# Side-chain changes in an antibody Fv against a Nocardia Mce-associated membrane protein

The starting design was an antibody Fv modelled against the Mce-associated membrane protein of Nocardia huaxiensis. Its heavy chain lay across target helices, strands and the C-terminal tail, while its light chain met a helix and a loop. All structures and binding outcomes described here were computed, not measured.

Target: MAHADIGTGSAGFGQNDEQRAESIASDYAVGAATVDYRDFDSWQQRLKANTTPQLAAEFDGSAAQLREIIVPLRWVSTASLLAAKVISSSNGVYQVDVFIDSTATTTQSPSPVRTTITYKLTVDRNQGWKISDVSGNQF

Starting design: VH: EVQLVESGGGLVQPGGSLRLSCAASGFPKFFRYIHWVRQAPGKGLEWVAYIDLSDGSTYYADSVKGRFTISADTSKNTAYLQMNSLRAEDTAVYYCARSLTSYTDGLYFFDYWGQGTLVTVSS VL: DIQMTQSPSSLSASVGDRVTITCRASQSISYYLAWYQQKPGKAPKLLIYSVYILRSGVPSRFSGSRSGTDFTLTISSLQPEDFATYYCQQYDSPPFTFGQGTKVEIK

Computed backbone of the complex, before any changes:
Amino acid sequence: MAHADIGTGSAGFGQNDEQRAESIASDYAVGAATVDYRDFDSWQQRLKANTTPQLAAEFDGSAAQLREIIVPLRWVSTASLLAAKVISSSNGVYQVDVFIDSTATTTQSPSPVRTTITYKLTVDRNQGWKISDVSGNQF
Amino acid sequence: EVQLVESGGGLVQPGGSLRLSCAASGFPKFFRYIHWVRQAPGKGLEWVAYIDLSDGSTYYADSVKGRFTISADTSKNTAYLQMNSLRAEDTAVYYCARSLTSYTDGLYFFDYWGQGTLVTVSS
Amino acid sequence: DIQMTQSPSSLSASVGDRVTITCRASQSISYYLAWYQQKPGKAPKLLIYSVYILRSGVPSRFSGSRSGTDFTLTISSLQPEDFATYYCQQYDSPPFTFGQGTKVEIK
Repeated sequence: MAHADIGTGSAGFGQNDEQRAESIASDYAVGAATVDYRDFDSWQQRLKANTTPQLAAEFDGSAAQLREIIVPLRWVSTASLLAAKVISSSNGVYQVDVFIDSTATTTQSPSPVRTTITYKLTVDRNQGWKISDVSGNQF
Repeated sequence: EVQLVESGGGLVQPGGSLRLSCAASGFPKFFRYIHWVRQAPGKGLEWVAYIDLSDGSTYYADSVKGRFTISADTSKNTAYLQMNSLRAEDTAVYYCARSLTSYTDGLYFFDYWGQGTLVTVSS
Repeated sequence: DIQMTQSPSSLSASVGDRVTITCRASQSISYYLAWYQQKPGKAPKLLIYSVYILRSGVPSRFSGSRSGTDFTLTISSLQPEDFATYYCQQYDSPPFTFGQGTKVEIK
């Protein structure tokens, strides 16, 4: 017998599900890294888009503090996807690393500043393919 | 409420070791950096080190490089400063500090400070 | 390393005076410059970042300016609570160095 592996947890999710998790995480990360201080409310909505209610509430709790930095600095940024990779998965929950090339303009420099941003995202198929956690730059 | 609380200061002999802790709470998401800044009695502020919480990378002032190690335990919301081969000139109040928020580079000013912990290397 | 040369080391002033404190960077730091106030026995408090931006809750009598690598903190009308030590800090590149401090004392 070819030693076929039937029904294992990680093998059971298939390449299509991993690609879907990577696409969902990538779209979220690009939105999160796209900032325009003139329309902070749109950015706040993108941070909450396609997230679980619990994560959306956390972003609402942070909004005032984020506005106090972004608006006075006149932050404008663009974002493009460098890569997205499922690092692990279990029972329909995917851990995805997303790498974003971001260029930001602020009052701190006359020239745009280019950085790489890493997002560590959890995508949960069991919660309708929503982002359930963002953990790259936090305690 | 946003808080930083240092602990672990005390009296130590030259050549000795001490580990400081910086417990953080109440910060919003998208933070990357914790810094240590020190102030010798009656003197000015001296930046010591940072850790980038996203990848664990570190940077040290030349005055402490090779003797101090900064680390973090994100499950405990705590950063550490391990101080080895202590010298009299390391006597200072040690602050941990960070900006209000940043998920990217360029925000290395210190909006939040702990109240500091005193390290005395016997003189 | 970027050196921050702050002057004067101390000054005496009266309530109501206009006070200026100067900080010079040893190389270009663009607008990556912050100012702090520190009272005895307390942690420093951020006043200004990005040369010009007042931190929330900082009175409008505080302002910052830049000419090349020379930076100035101005207190337009000194108040009793402004007697403290002031520090500049560059945050362009590590090590993120501070000026030596300026003690503002009652005349």

Residues were numbered sequentially along each chain, not by an antibody scheme. Each trial altered the best design so far, called the template.

## Trial 1: light Ser50→Leu

Light Ser50, in CDR-L2, hydrogen-bonded to target Thr107. With Leu in its place, predicted affinity fell far below the template's. No reliable pose emerged, so crowding by the larger side chain was only a possible explanation.

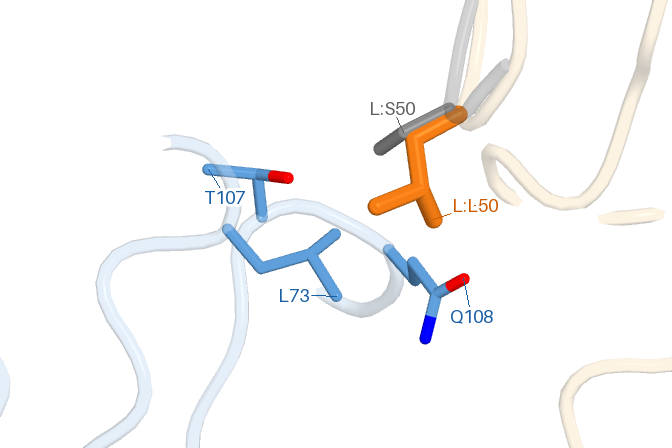
Light Ser50→Leu is overlaid on the template's pose, with the old side chain gray, the new one orange, and target Leu73, Thr107 and Gln108 blue. Here and below, any dashes link polar atoms that lie close in one sampled model; only those that persist from model to model count as bonds in the text.

## Trial 2: heavy Arg32→Gly, light Tyr32→Lys and light Ser50→Glu

Heavy Arg32 (CDR-H1) grazed target Thr116, light Tyr32 (CDR-L1) rested on target Gln108 and Ser109, and light Ser50 bonded to target Thr107. Altering all three greatly loosened the predicted grip. The variant could not be placed with confidence, and no single change could be blamed.

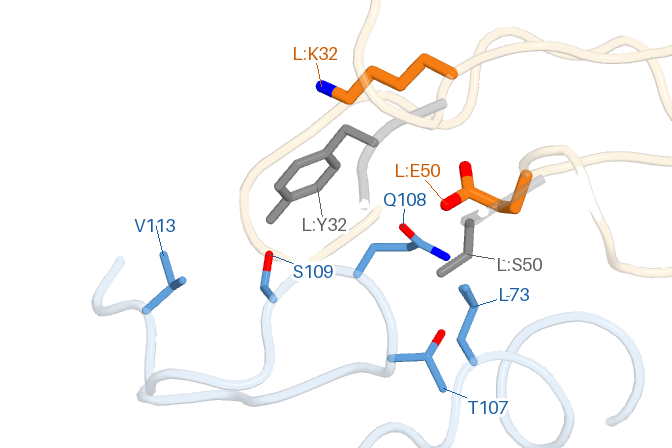
Light Ser50→Glu and Tyr32→Lys are shown with target Leu73, Thr107, Gln108 and Ser109.

## Trial 3: heavy Pro28→Ile, Leu100→Phe and Thr104→Ser

Heavy Pro28 (CDR-H1) touched target Ser62 and Gln65. In CDR-H3, heavy Leu100 met target Gln65 and Ile69, and heavy Thr104 met target Trp75. The changes made for an essentially unchanged binder in the prediction, and the template stayed.

Heavy Ile28 reached target Phe139, heavy Phe100 covered target Leu66 and Ile69, and heavy Ser104 remained on target Trp75. Light Ser50 lost its hydrogen bond, while light Ser56 gained one to target Glu68. Gains and losses may have cancelled.

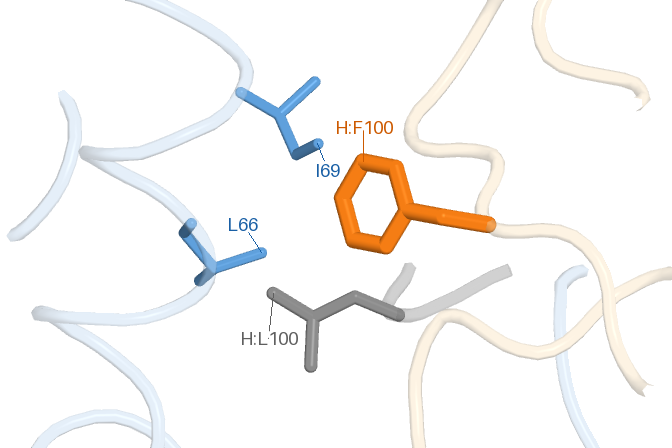
Heavy Leu100→Phe is shown in the variant's pose with target Leu66 and Ile69.

## Trial 4: heavy Phe109→Met

Heavy Phe109, in CDR-H3, only brushed target Ile69 and Gln108. If tested, the Met variant was expected to come out far behind the template. It gave no dependable pose. With so little direct contact, the ring may have served to support the loop.

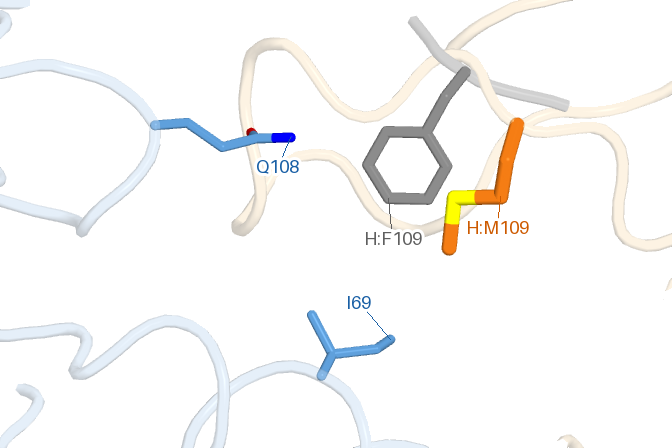
Heavy Phe109→Met is shown with target Ile69 and Gln108.

## Trial 5: heavy Tyr103→Lys

Heavy Tyr103, in CDR-H3, lay against target strand residue Ile117. The Lys variant behaved as an improved binder in the model and became the template.

The pose shifted. Heavy Lys103 rested on target Asn137 and made a main-chain hydrogen bond with target Phe139, which heavy Ser102 also engaged. Some contacts lapsed, including the bond from light Ser50 to target Thr107. Removing the rigid ring may have let the loop pair with the target's tail.

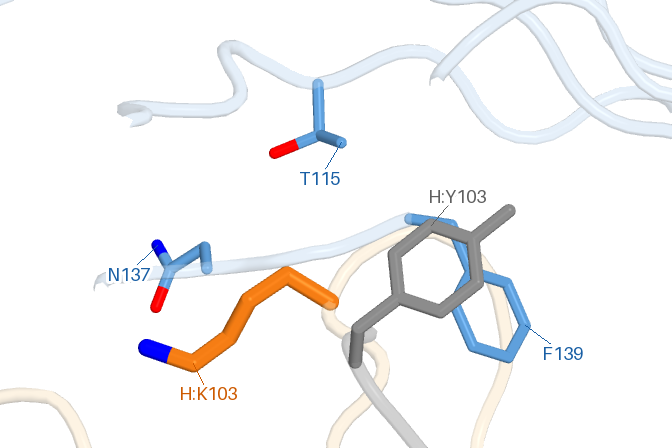
Heavy Tyr103→Lys is shown in the variant's pose with target Thr115, Asn137 and Phe139.

## Trial 6: heavy Phe31→Trp

Heavy Phe31, in CDR-H1, contacted target Leu66 and Phe139. Relative to the template, Trp raised the predicted affinity and was carried forward. The indole spanned target Gln65, Leu66 and Ile69, its broader surface probably suiting this partly hydrophobic helix face. Light Ser50 also gained a hydrogen bond to target Gln108.

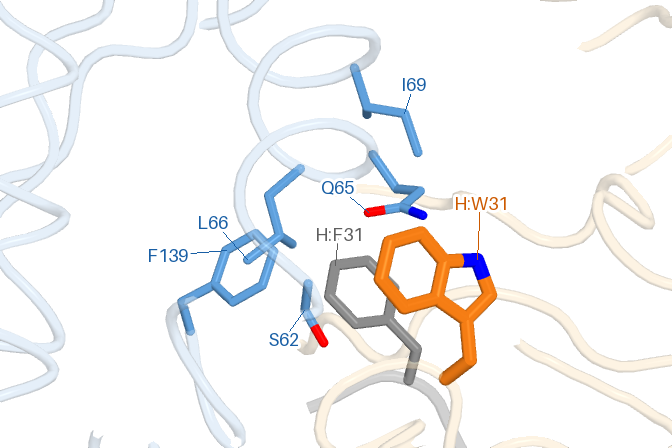
Heavy Phe31→Trp is shown with target Gln65, Leu66, Ile69 and Phe139.

## Trial 7: heavy Phe27→Ala, heavy Phe109→Ser and light Tyr49→Gly

Heavy Phe27 (CDR-H1) had no lasting target contact, and heavy Phe109 now leaned on target Ile69. Light Tyr49, in the framework, touched target Ile69 and Leu73 and bonded to the backbone of target Glu68. The three changes greatly loosened the modelled grip. No trustworthy pose remained. Removing three aromatic rings plausibly disrupted both the interface and the Fv's own packing.

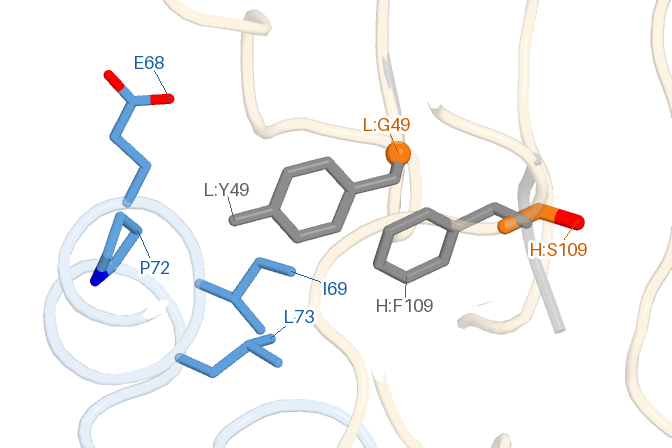
Light Tyr49→Gly and heavy Phe109→Ser are overlaid on the template's pose with target Glu68, Ile69, Pro72 and Leu73.

## Trial 8: heavy Lys103→Gln, heavy Gly106→Leu and light Tyr31→Glu

Heavy Lys103 held target Asn137 and Phe139. The backbone of heavy Gly106 (CDR-H3) bonded to target Gln108, which light Tyr31 (CDR-L1) also touched. Together the changes made for a better predicted binder, which became the template.

Heavy Gln103 kept the tail contacts, reached target Ile117 and hydrogen-bonded to the backbone of target Thr118. Heavy Leu106 retained the backbone bond, while light Glu31 hardly met the target. The amide's bond to the strand was a plausible contributor, but no change was isolated.

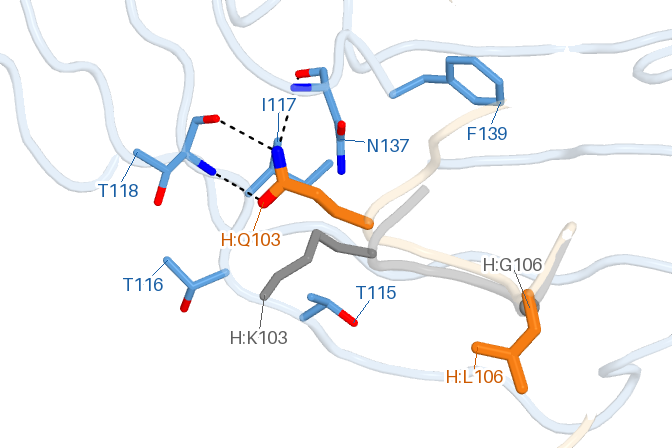
Heavy Lys103→Gln and Gly106→Leu are shown with target Ile117, Thr118, Asn137 and Phe139.

## Trial 9: heavy Trp31→Arg, Arg32→Ser and Gln103→Leu

Heavy Trp31 covered the target helix, heavy Arg32 bonded to the backbone of target Val134 and Gly136, and heavy Gln103 bridged the target's strand and tail. The variant was expected to come out about level with the template and was not kept.

Heavy Arg31 hydrogen-bonded to target Asn137 and Gln138, while heavy Ser32 had no stable partner. Heavy Leu103 touched target Thr115, Ile117 and Gln138 and preserved the main-chain bond with target Phe139. New tail contacts may have offset losses on the helix.

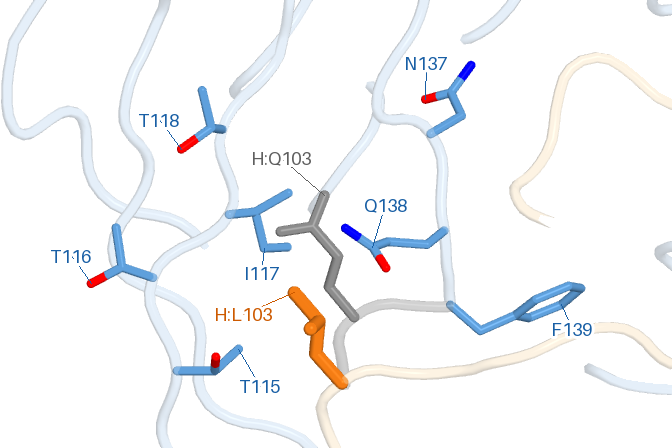
Heavy Gln103→Leu is shown with target Thr115, Ile117, Gln138 and Phe139.

## Trial 10: heavy Tyr112→Phe

Heavy Tyr112, at the end of CDR-H3, skimmed target Gln65. In the model, the Phe variant behaved much like the template, which was retained. The contact stayed marginal, suggesting that the hydroxyl contributed little.

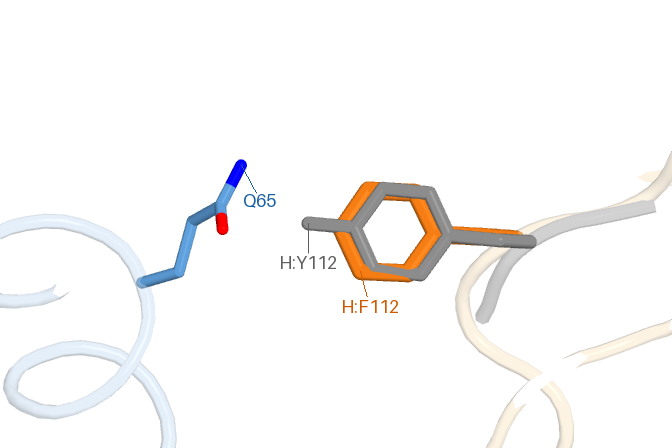
Heavy Tyr112→Phe is shown with target Gln65.

## Trial 11: light Ser50→Val

Light Ser50 now sat against target Gln108 and hydrogen-bonded to it. Val lowered the predicted affinity sharply. It touched target Leu73 and Gln108 without that bond, and heavy Leu100 lost target Leu66. Because Leu had also fared badly here, whereas Ser had shed a hydrogen bond in trials 3 and 5 without net harm, small size probably mattered alongside polarity.

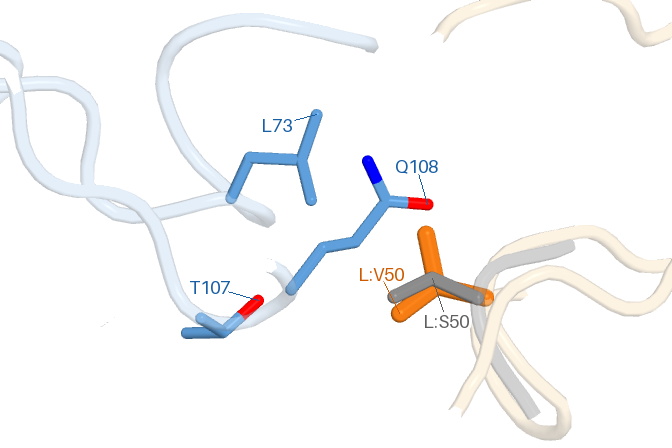
Light Ser50→Val is shown with target Leu73, Thr107 and Gln108.

## Trial 12: heavy Arg32→Asn

Heavy Arg32 lay over target Ser135 and bonded to the backbone on either side. Changing it to Asn kept the predicted grip about as it was, and the template stood. Heavy Asn32 made no persistent contact, and heavy Lys29 lost its salt bridge to target Glu58. New contacts from heavy Trp31 to target Phe59 and Asn137 may have compensated.

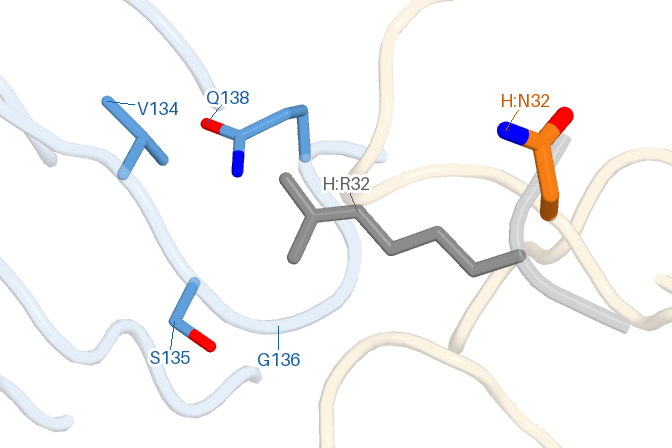
Heavy Arg32→Asn is shown with target Val134, Ser135, Gly136 and Gln138.

## Trial 13: light Tyr32→Gln

Light Tyr32 pressed against target Gln108. Replacing it with Gln made for a much worse predicted binder. That contact survived, so local contacts did not explain the drop. Heavy Lys29 lost contacts with target Glu58 and Ser62, hinting that the ring had helped orient the whole Fv.

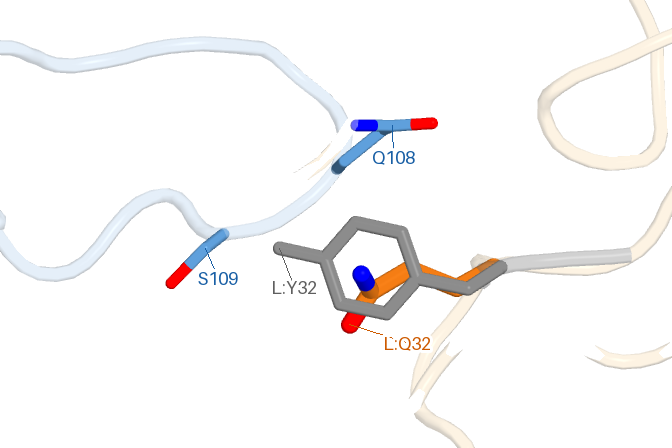
Light Tyr32→Gln is shown with target Gln108 and Ser109.

## Trial 14: light Glu31→Gln

Light Glu31 made only glancing contact with target Thr107 and Gln108. If tested, the Gln variant was expected to finish roughly level with the template, and it was not adopted. The amide bonded to the backbone of target Thr107 and touched target Gln108, but such a bond may merely have replaced one to water.

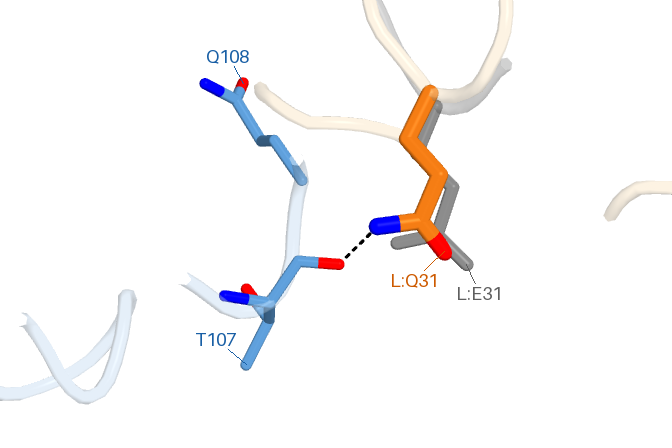
Light Glu31→Gln is shown with target Thr107 and Gln108.

## Trial 15: heavy Phe109→Leu

Heavy Phe109 still rested on target Ile69. The Leu variant behaved as a severely compromised binder in the model. Its pose could not be settled. As with Met, hydrophobicity alone seemed insufficient, pointing to a need for the ring's shape.

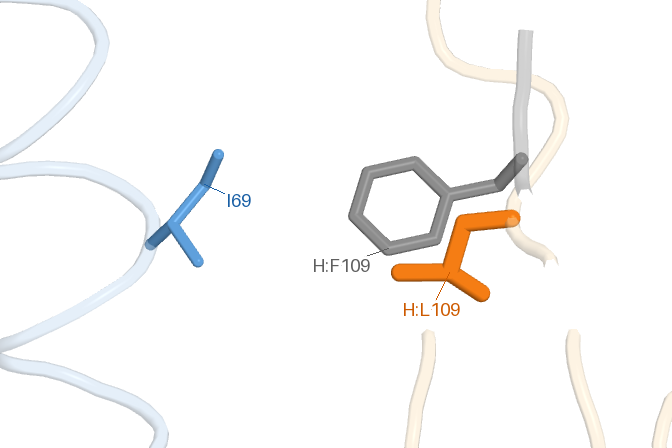
Heavy Phe109→Leu is shown with target Ile69.

## The final design and what the predictions favored

The trial 8 design was the best overall and was predicted to bind far better than the start. It carried heavy Phe31→Trp, Tyr103→Gln and Gly106→Leu, with light Tyr31→Glu.

Final design: VH: EVQLVESGGGLVQPGGSLRLSCAASGFPKFWRYIHWVRQAPGKGLEWVAYIDLSDGSTYYADSVKGRFTISADTSKNTAYLQMNSLRAEDTAVYYCARSLTSQTDLLYFFDYWGQGTLVTVSS VL: DIQMTQSPSSLSASVGDRVTITCRASQSISEYLAWYQQKPGKAPKLLIYSVYILRSGVPSRFSGSRSGTDFTLTISSLQPEDFATYYCQQYDSPPFTFGQGTKVEIK

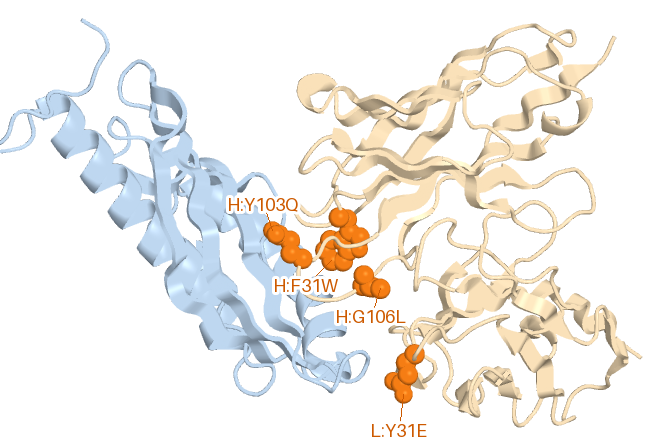
The final complex is shown with the target pale blue, the binder pale orange, and side chains differing from the start as orange spheres.

The final interface was modelled with confidence. Along the target helix bearing Leu66, Ile69 and Leu73, the predictions favored aromatic and hydrophobic cover, supplied by heavy Phe30, Trp31, Leu100 and Phe109 and light Tyr49 and Ile53. Heavy Lys29, never varied, formed salt bridges with target Glu58 and Asp133.

At heavy position 103, they favored a flexible, nonaromatic residue such as Gln or Lys, with its backbone paired to target Phe139. Around target Gln108, they favored the ring of light Tyr32 and the small, polar light Ser50, accompanied by hydrogen bonds from heavy Asp105, the heavy Leu106 backbone and light Tyr91.

Heavy positions 32 and 112 and light position 31 tolerated the single changes tried. The predictions argued against enlarging light Ser50 or removing the aromatic ring of light Tyr32 or heavy Phe109, however modest their contacts looked.